# A minibinder against the acidic loop of a DUF4284 protein

One aspartate stands out on this target, a putative DUF4284 family protein from Corynebacterium. It ends a run of acidic residues in a loop, and side chains from two helices of an 83-residue minibinder converge on it. All structures and binding effects described here are computed rather than measured.

Target sequence: MSAHTEPVSIWVGDFASEAELEGYLAIDYSEIHDDDDFLASAFTQDFEIEYYDEDCREAYRAEIGGLSWQELVEPLSYAEYFADQIPDTIDEKTCVIAVYNLAFDGHITHKNGVVFVGCYEYHR

Starting binder sequence: NEPDFAKMDKLDQQLWIRESLARFFEERPGLDEEELMRQFEEIVPDDKQAKRSALRHLAHYARSADPEVAATALRMIRRIEAV

That aspartate is target Asp55, which follows Asp53 and Glu54. The binder meets this loop with Gln14, Leu15 and Arg18 from helix 1, and Ser53, Arg56 and His57 from helix 3. Nearby, binder residues 9 to 12 lie against target Ser77 and Tyr78. Each mutant is made from and compared with the parent, meaning the best design so far.

## The loop leading into helix 1

Would the Asp9→Asn mutant be preferred over the starting design for engaging the target? Yes, it is predicted to bind better. Both side chains rest against target Ser77 and Tyr78, but asparagine gives up the hydrogen bond to the Tyr78 backbone, and binder His57 stops packing against target Asp55. These losses do not explain the gain, though shedding a negative charge near an acidic site may help. This mutant becomes the parent.

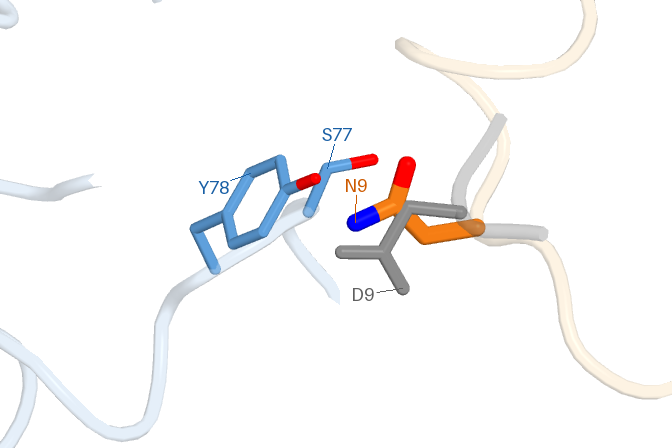
Asp9→Asn, with the old side chain in gray, the new one in orange, and target Ser77 and Tyr78 in blue. Here and below, any dashes link polar atoms that lie close in one sampled model; the discussion ignores those that don't recur across predictions.

## Helix 3 and an outlying loop

Does Gln49→Trp make this a better binder? No, a worse one by prediction. In helix 3, Gln49 hydrogen-bonds to the backbone of target Arg57. Tryptophan instead lies against Arg57 and bonds to the backbone of target Ala59. The bulky ring finds contacts, but they apparently do not replace the glutamine's.

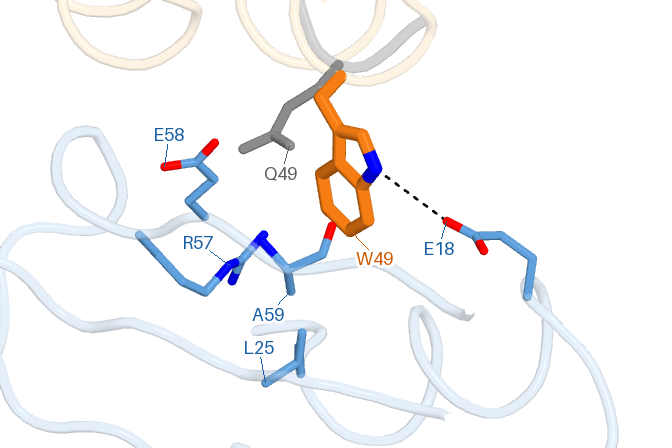
Gln49→Trp beside target Arg57, Glu58 and Ala59.

Does Pro29→Ser help or harm binding? Neither, really: the prediction is about the same. Neither residue keeps any contact with the target from this binder loop, which probably explains the indifference. The parent retains proline.

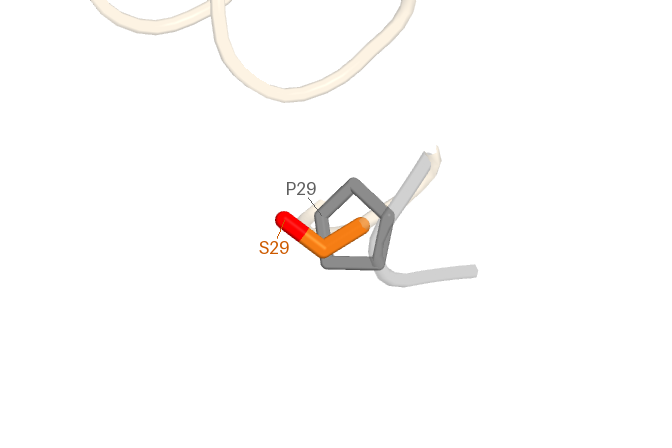
Pro29→Ser, with no target residue near enough to be drawn.

## Helix 1 along the acidic loop

Would Gln14→Lys be preferred over the parent? No; neither is predicted to bind better. Binder Gln14 hydrogen-bonds to the backbone of target Asp55, whereas lysine leans on Asp55 and bonds to the backbone of target Arg57. This looks like an even trade, and the added charge finds no salt bridge. Gln14 stays.

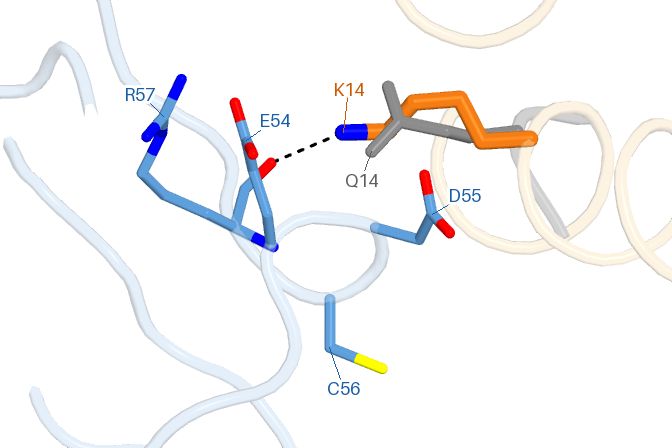
Gln14→Lys alongside target Glu54, Asp55, Cys56 and Arg57.

Does Lys10→Arg/Arg18→Asp improve the binder? No, predicted binding is far worse. Binder Arg18 forms salt bridges with target Asp53 and Asp55, and aspartate replaces them with a negative charge close to Asp55. Binder position 10 also loses its backbone hydrogen bond to target Ser77. Repulsion is a plausible cause, but the two mutations are not tested separately.

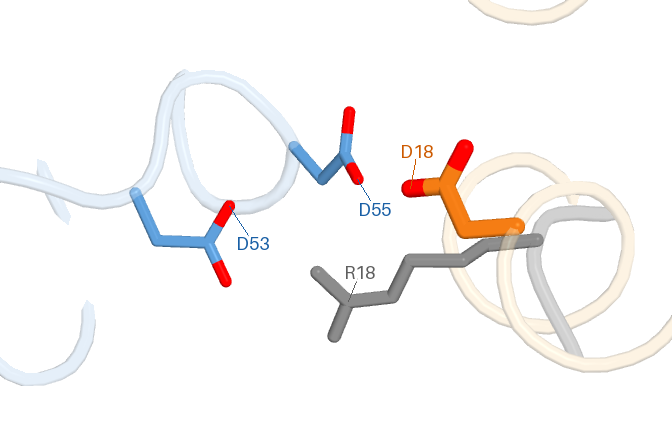
Arg18→Asp opposite target Asp53 and Asp55.

Put plainly, does Leu15→Arg help or harm? It harms predicted binding greatly. Leucine rests against target Asp55, but arginine hydrogen-bonds to target Tyr122 and presses against target Arg124, a like charge. That repulsion may outweigh the new bond. Even on an acidic site, an added positive charge can land beside the wrong neighbor.

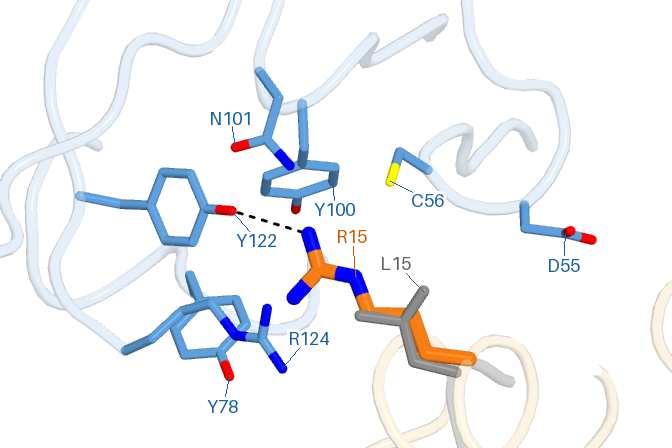
Leu15→Arg among target Asp55, Tyr122 and Arg124.

## Around target Glu54 and Arg57

Would Arg56→Gln engage the target better than the parent does? No, the parent is expected to bind better. From helix 3, binder Arg56 lies along target Glu54 and forms salt bridges with Glu54 and Asp55. The shorter, neutral glutamine only grazes target Tyr29 and Glu54, so the missing charge pairing is the likely cost.

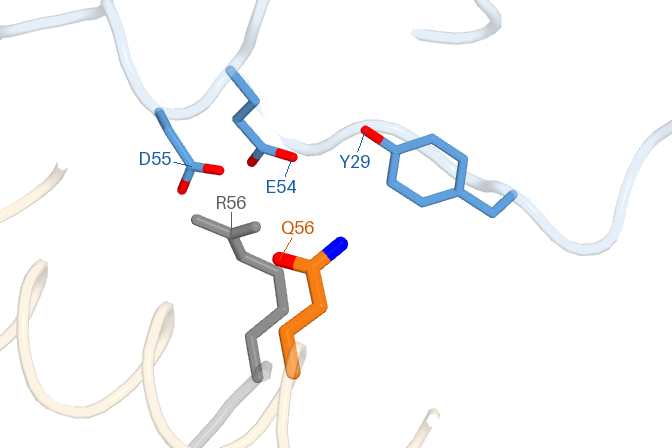
Arg56→Gln near target Tyr29, Glu54 and Asp55.

Does Arg56→Glu make a better binder? No, it is modelled as a worse one. The salt bridges disappear again, and a negative charge now sits near target Glu54. Since neutral and acidic replacements both fall behind, losing arginine may be enough to account for the decline, whatever repulsion adds.

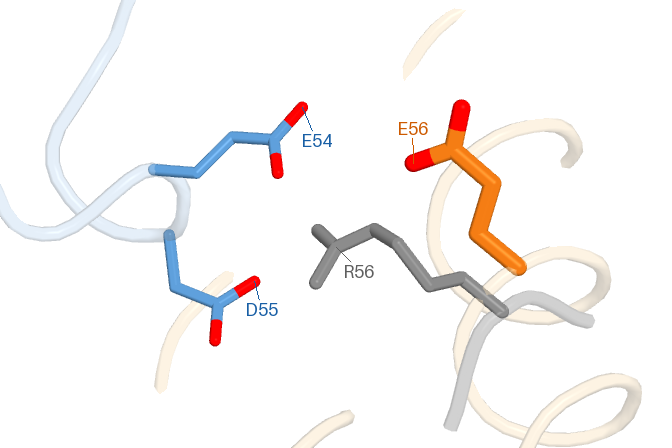
Arg56→Glu facing target Glu54 and Asp55.

Is Arg18→Gln/Arg56→Glu a help or a harm? A large harm, as computed. Binder Gln18 still hydrogen-bonds to target Asp53 and Asp55, but without charge pairing, and Glu56 holds no lasting contact. Binder Gln14 also loses its bond to the target backbone, and binder Arg52 its salt bridge with target Glu22. Arg56→Glu alone costs less, which suggests that neutral hydrogen bonds at position 18 cannot stand in for salt bridges.

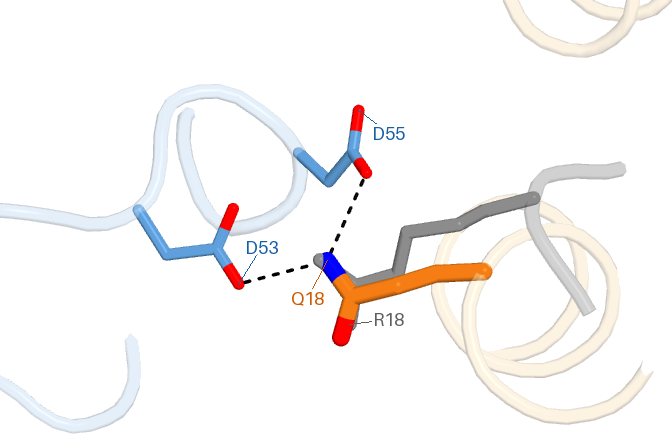
Arg18→Gln next to target Asp53 and Asp55.

Would Gln49→His be favored over the parent? No, the parent has the better predicted binding. Histidine loses the hydrogen bond to the target Arg57 backbone and merely brushes target Glu18, Glu22 and Ala59. Binder Lys48 gains contact with target Glu18, apparently too little to compensate. As with tryptophan, the decline accompanies loss of the glutamine's bond.

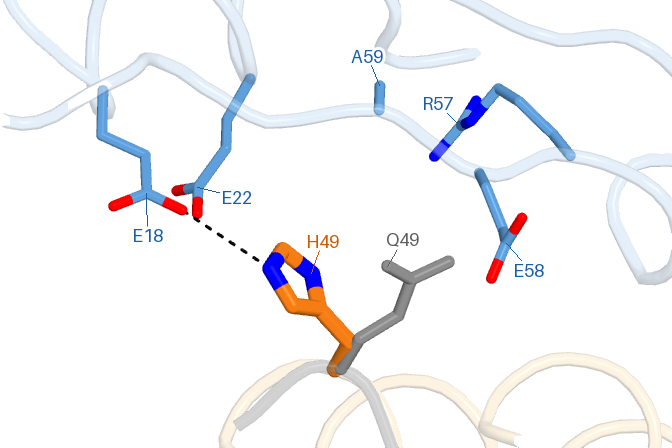
Gln49→His with target Glu18, Glu22, Arg57 and Ala59.

Does Gln14→Ser/Arg56→Asp give a stronger binder? No, a weaker one is predicted. Serine preserves the hydrogen bond to the target Asp55 backbone, but binder Asp56 makes no stable contact and binder Leu15 no longer rests on Asp55. The result fits the other replacements of Arg56, although the serine's own effect is unknown.

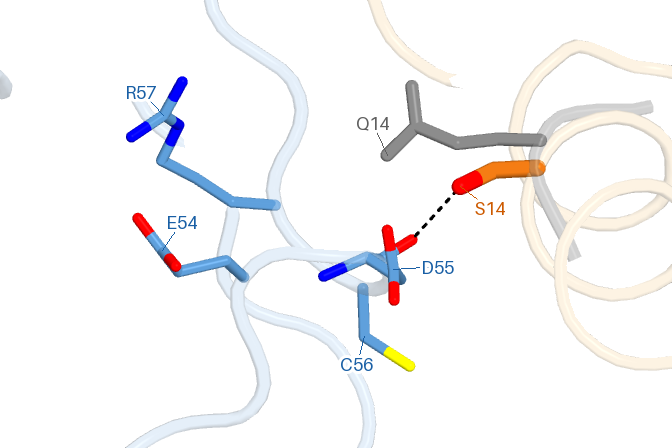
Gln14→Ser beside target Glu54, Asp55, Cys56 and Arg57.

## The tyrosine pocket and its surroundings

Does Leu11→Met help or hurt? It hurts modelled binding. Binder Leu11 nestles among target Cys56, Tyr78, Tyr100 and Tyr122, while its backbone hydrogen-bonds to target Glu58 and Ser77. Methionine keeps much of this packing and adds some against Glu58, but loses Tyr122 and the Glu58 bond. Binder Lys10 also lets go of Ser77. Both side chains are hydrophobic, so the pocket seems to prefer leucine's branched shape.

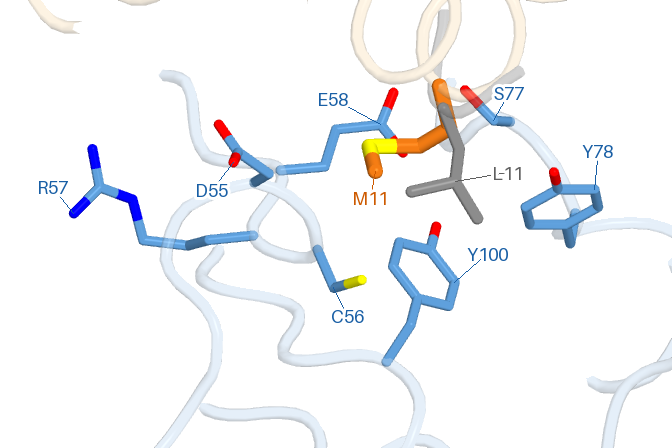
Leu11→Met amid target Cys56, Glu58, Ser77, Tyr78 and Tyr100.

Would Leu15→Gln/Arg18→Tyr be preferred to the parent? No, the parent is computed to bind better. Binder Gln15 leaves target Asp55 and only skims target Arg124. Binder Tyr18 hardly reaches Asp55 and cannot reproduce arginine's salt bridges. Either loss could contribute, and this pair does not distinguish them.

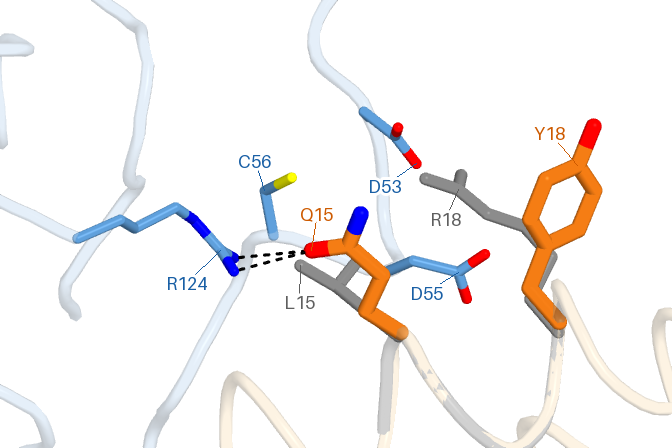
Leu15→Gln/Arg18→Tyr with target Asp53, Asp55, Cys56 and Arg124.

Does Leu11→Glu make this a better binder? No, a far worse one in the prediction. No reliable bound arrangement emerges, so its contacts cannot be read. In the parent's geometry, a carboxylate would enter a largely nonpolar pocket near target Asp55 and Glu58, where the cost of shedding water and approaching like charges is probably high.

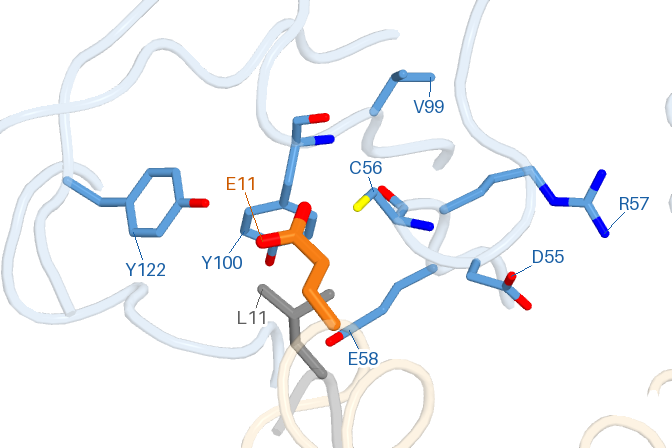
Leu11→Glu laid onto the parent's pose, with target Cys56, Glu58, Tyr100 and Tyr122.

## Helices 1 and 3 across the site

Is Gln49→Val helpful or harmful? Harmful to predicted binding. The short, nonpolar valine side chain cannot hydrogen-bond to the target Arg57 backbone and finds no other lasting contact. Binder Leu15 also slips off target Asp55. Tryptophan, histidine and valine all lose the Arg57 bond, suggesting that glutamine's reach and amide group suit this position.

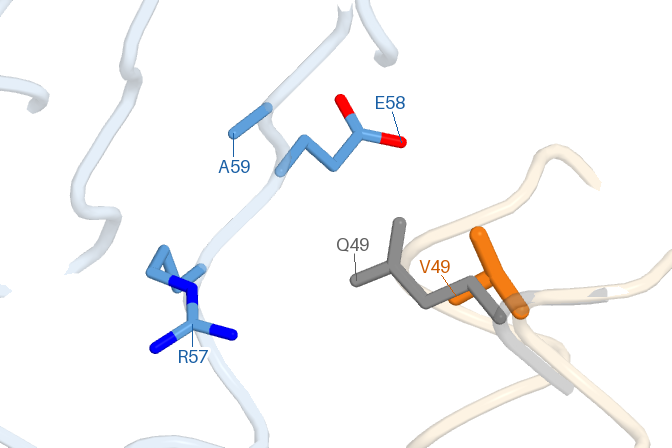
Gln49→Val across from target Arg57, Glu58 and Ala59.

Would Asp12→Glu/Arg56→Val be chosen over the parent? No, the parent is predicted to bind far better, and the mutant cannot be placed on the target with confidence. In the parent, binder Asp12 packs against and hydrogen-bonds to target Tyr78 while forming a salt bridge with target Arg124. A longer side chain might upset that fit just as valine removes the charge of Arg56, but their shares of the damage are unresolved.

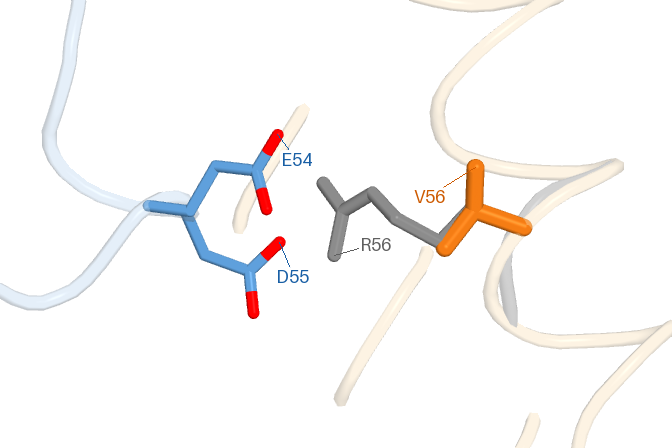
Arg56→Val laid onto the parent's pose, near target Glu54 and Asp55.

Does Gln14→Arg/Asp47→His improve the binder? Yes, it is predicted to. Binder Arg14 keeps the hydrogen bond to the target Asp55 backbone, adds another to the Arg57 backbone, and lies against target Glu58 in a salt bridge. Binder loop position 47 has no lasting target contact before or after, though neighboring Lys48 gains a salt bridge with target Glu22. Binder Leu15 loses its contact with Asp55.

Pairing with Glu58, which lysine at position 14 does not achieve, is an attractive explanation. Removing the charge of Asp47 may matter too, so neither mutation earns the credit alone. Both join Asn9 in the new parent.

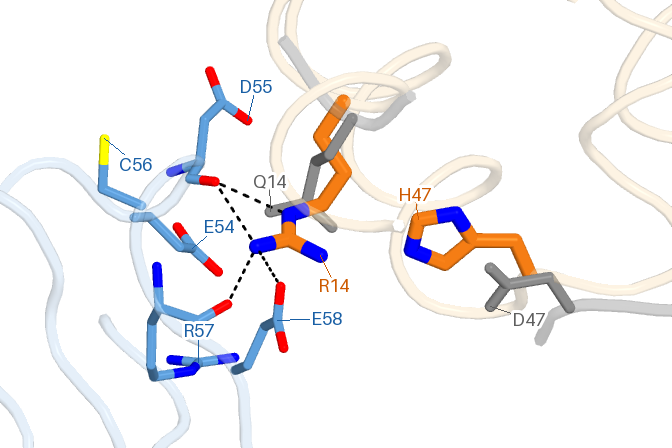
Gln14→Arg/Asp47→His with target Asp55, Arg57 and Glu58.

Does Lys10→Thr/Ser53→Thr help or harm this new parent? It harms predicted binding severely. Binder Thr10 retains the backbone hydrogen bond to target Ser77, but binder Thr53 loses serine's bond to target Asp55 and scarcely meets it. Binder Arg14 also trades its salt bridge with target Glu58 for contacts with Glu54 and Asp55. An extra methyl group at position 53 may disturb the fit, though position 10 could contribute as well. Neither mutation is kept.

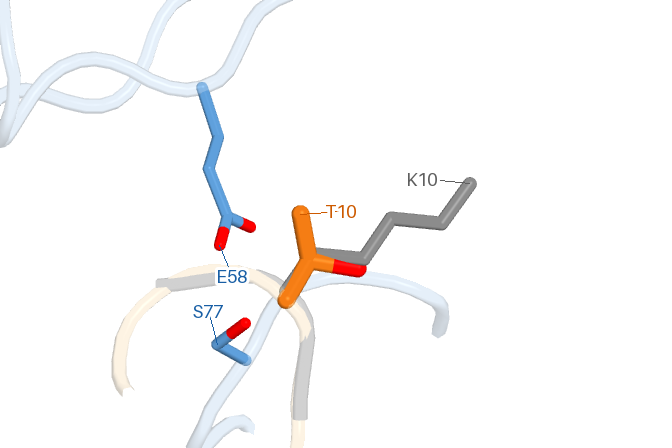
Lys10→Thr beside target Glu58 and Ser77.

## The whole interface

The best design overall carries Asp9→Asn/Gln14→Arg/Asp47→His. It is predicted to bind better than the starting design, and its interface is modelled with confidence.

Final binder sequence: NEPDFAKMNKLDQRLWIRESLARFFEERPGLDEEELMRQFEEIVPDHKQAKRSALRHLAHYARSADPEVAATALRMIRRIEAV

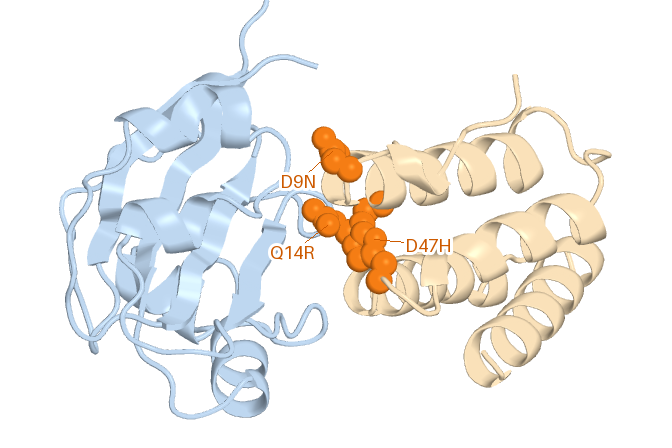
The final complex, with the target in pale blue, the binder in pale orange, and the side chains from Asp9→Asn/Gln14→Arg/Asp47→His as orange spheres.

The predictions favor a hydrophobic anchor beside well-placed positive charges. Binder position 11 needs a side chain that fits the target's tyrosine pocket, with leucine preferred to methionine and strongly preferred to glutamate. Arginines at binder positions 18 and 56 pair with the target's Asp53, Glu54 and Asp55 loop, and every mutant that replaces either falls behind. Binder Arg14, favored together with His47, extends the pairing to target Glu58, while binder Lys48 and Arg52 meet target Glu22.

Around these, the predictions favor neutral amides at binder positions 9 and 49, asparagine and glutamine respectively. They also support keeping binder Lys10, Asp12 and Ser53, although that evidence comes only from paired mutations. The things to avoid are acidic side chains in the pocket or facing the acidic loop, arginine at position 15 beside target Arg124, and replacements for Gln49 that give up its hydrogen bond to the target backbone.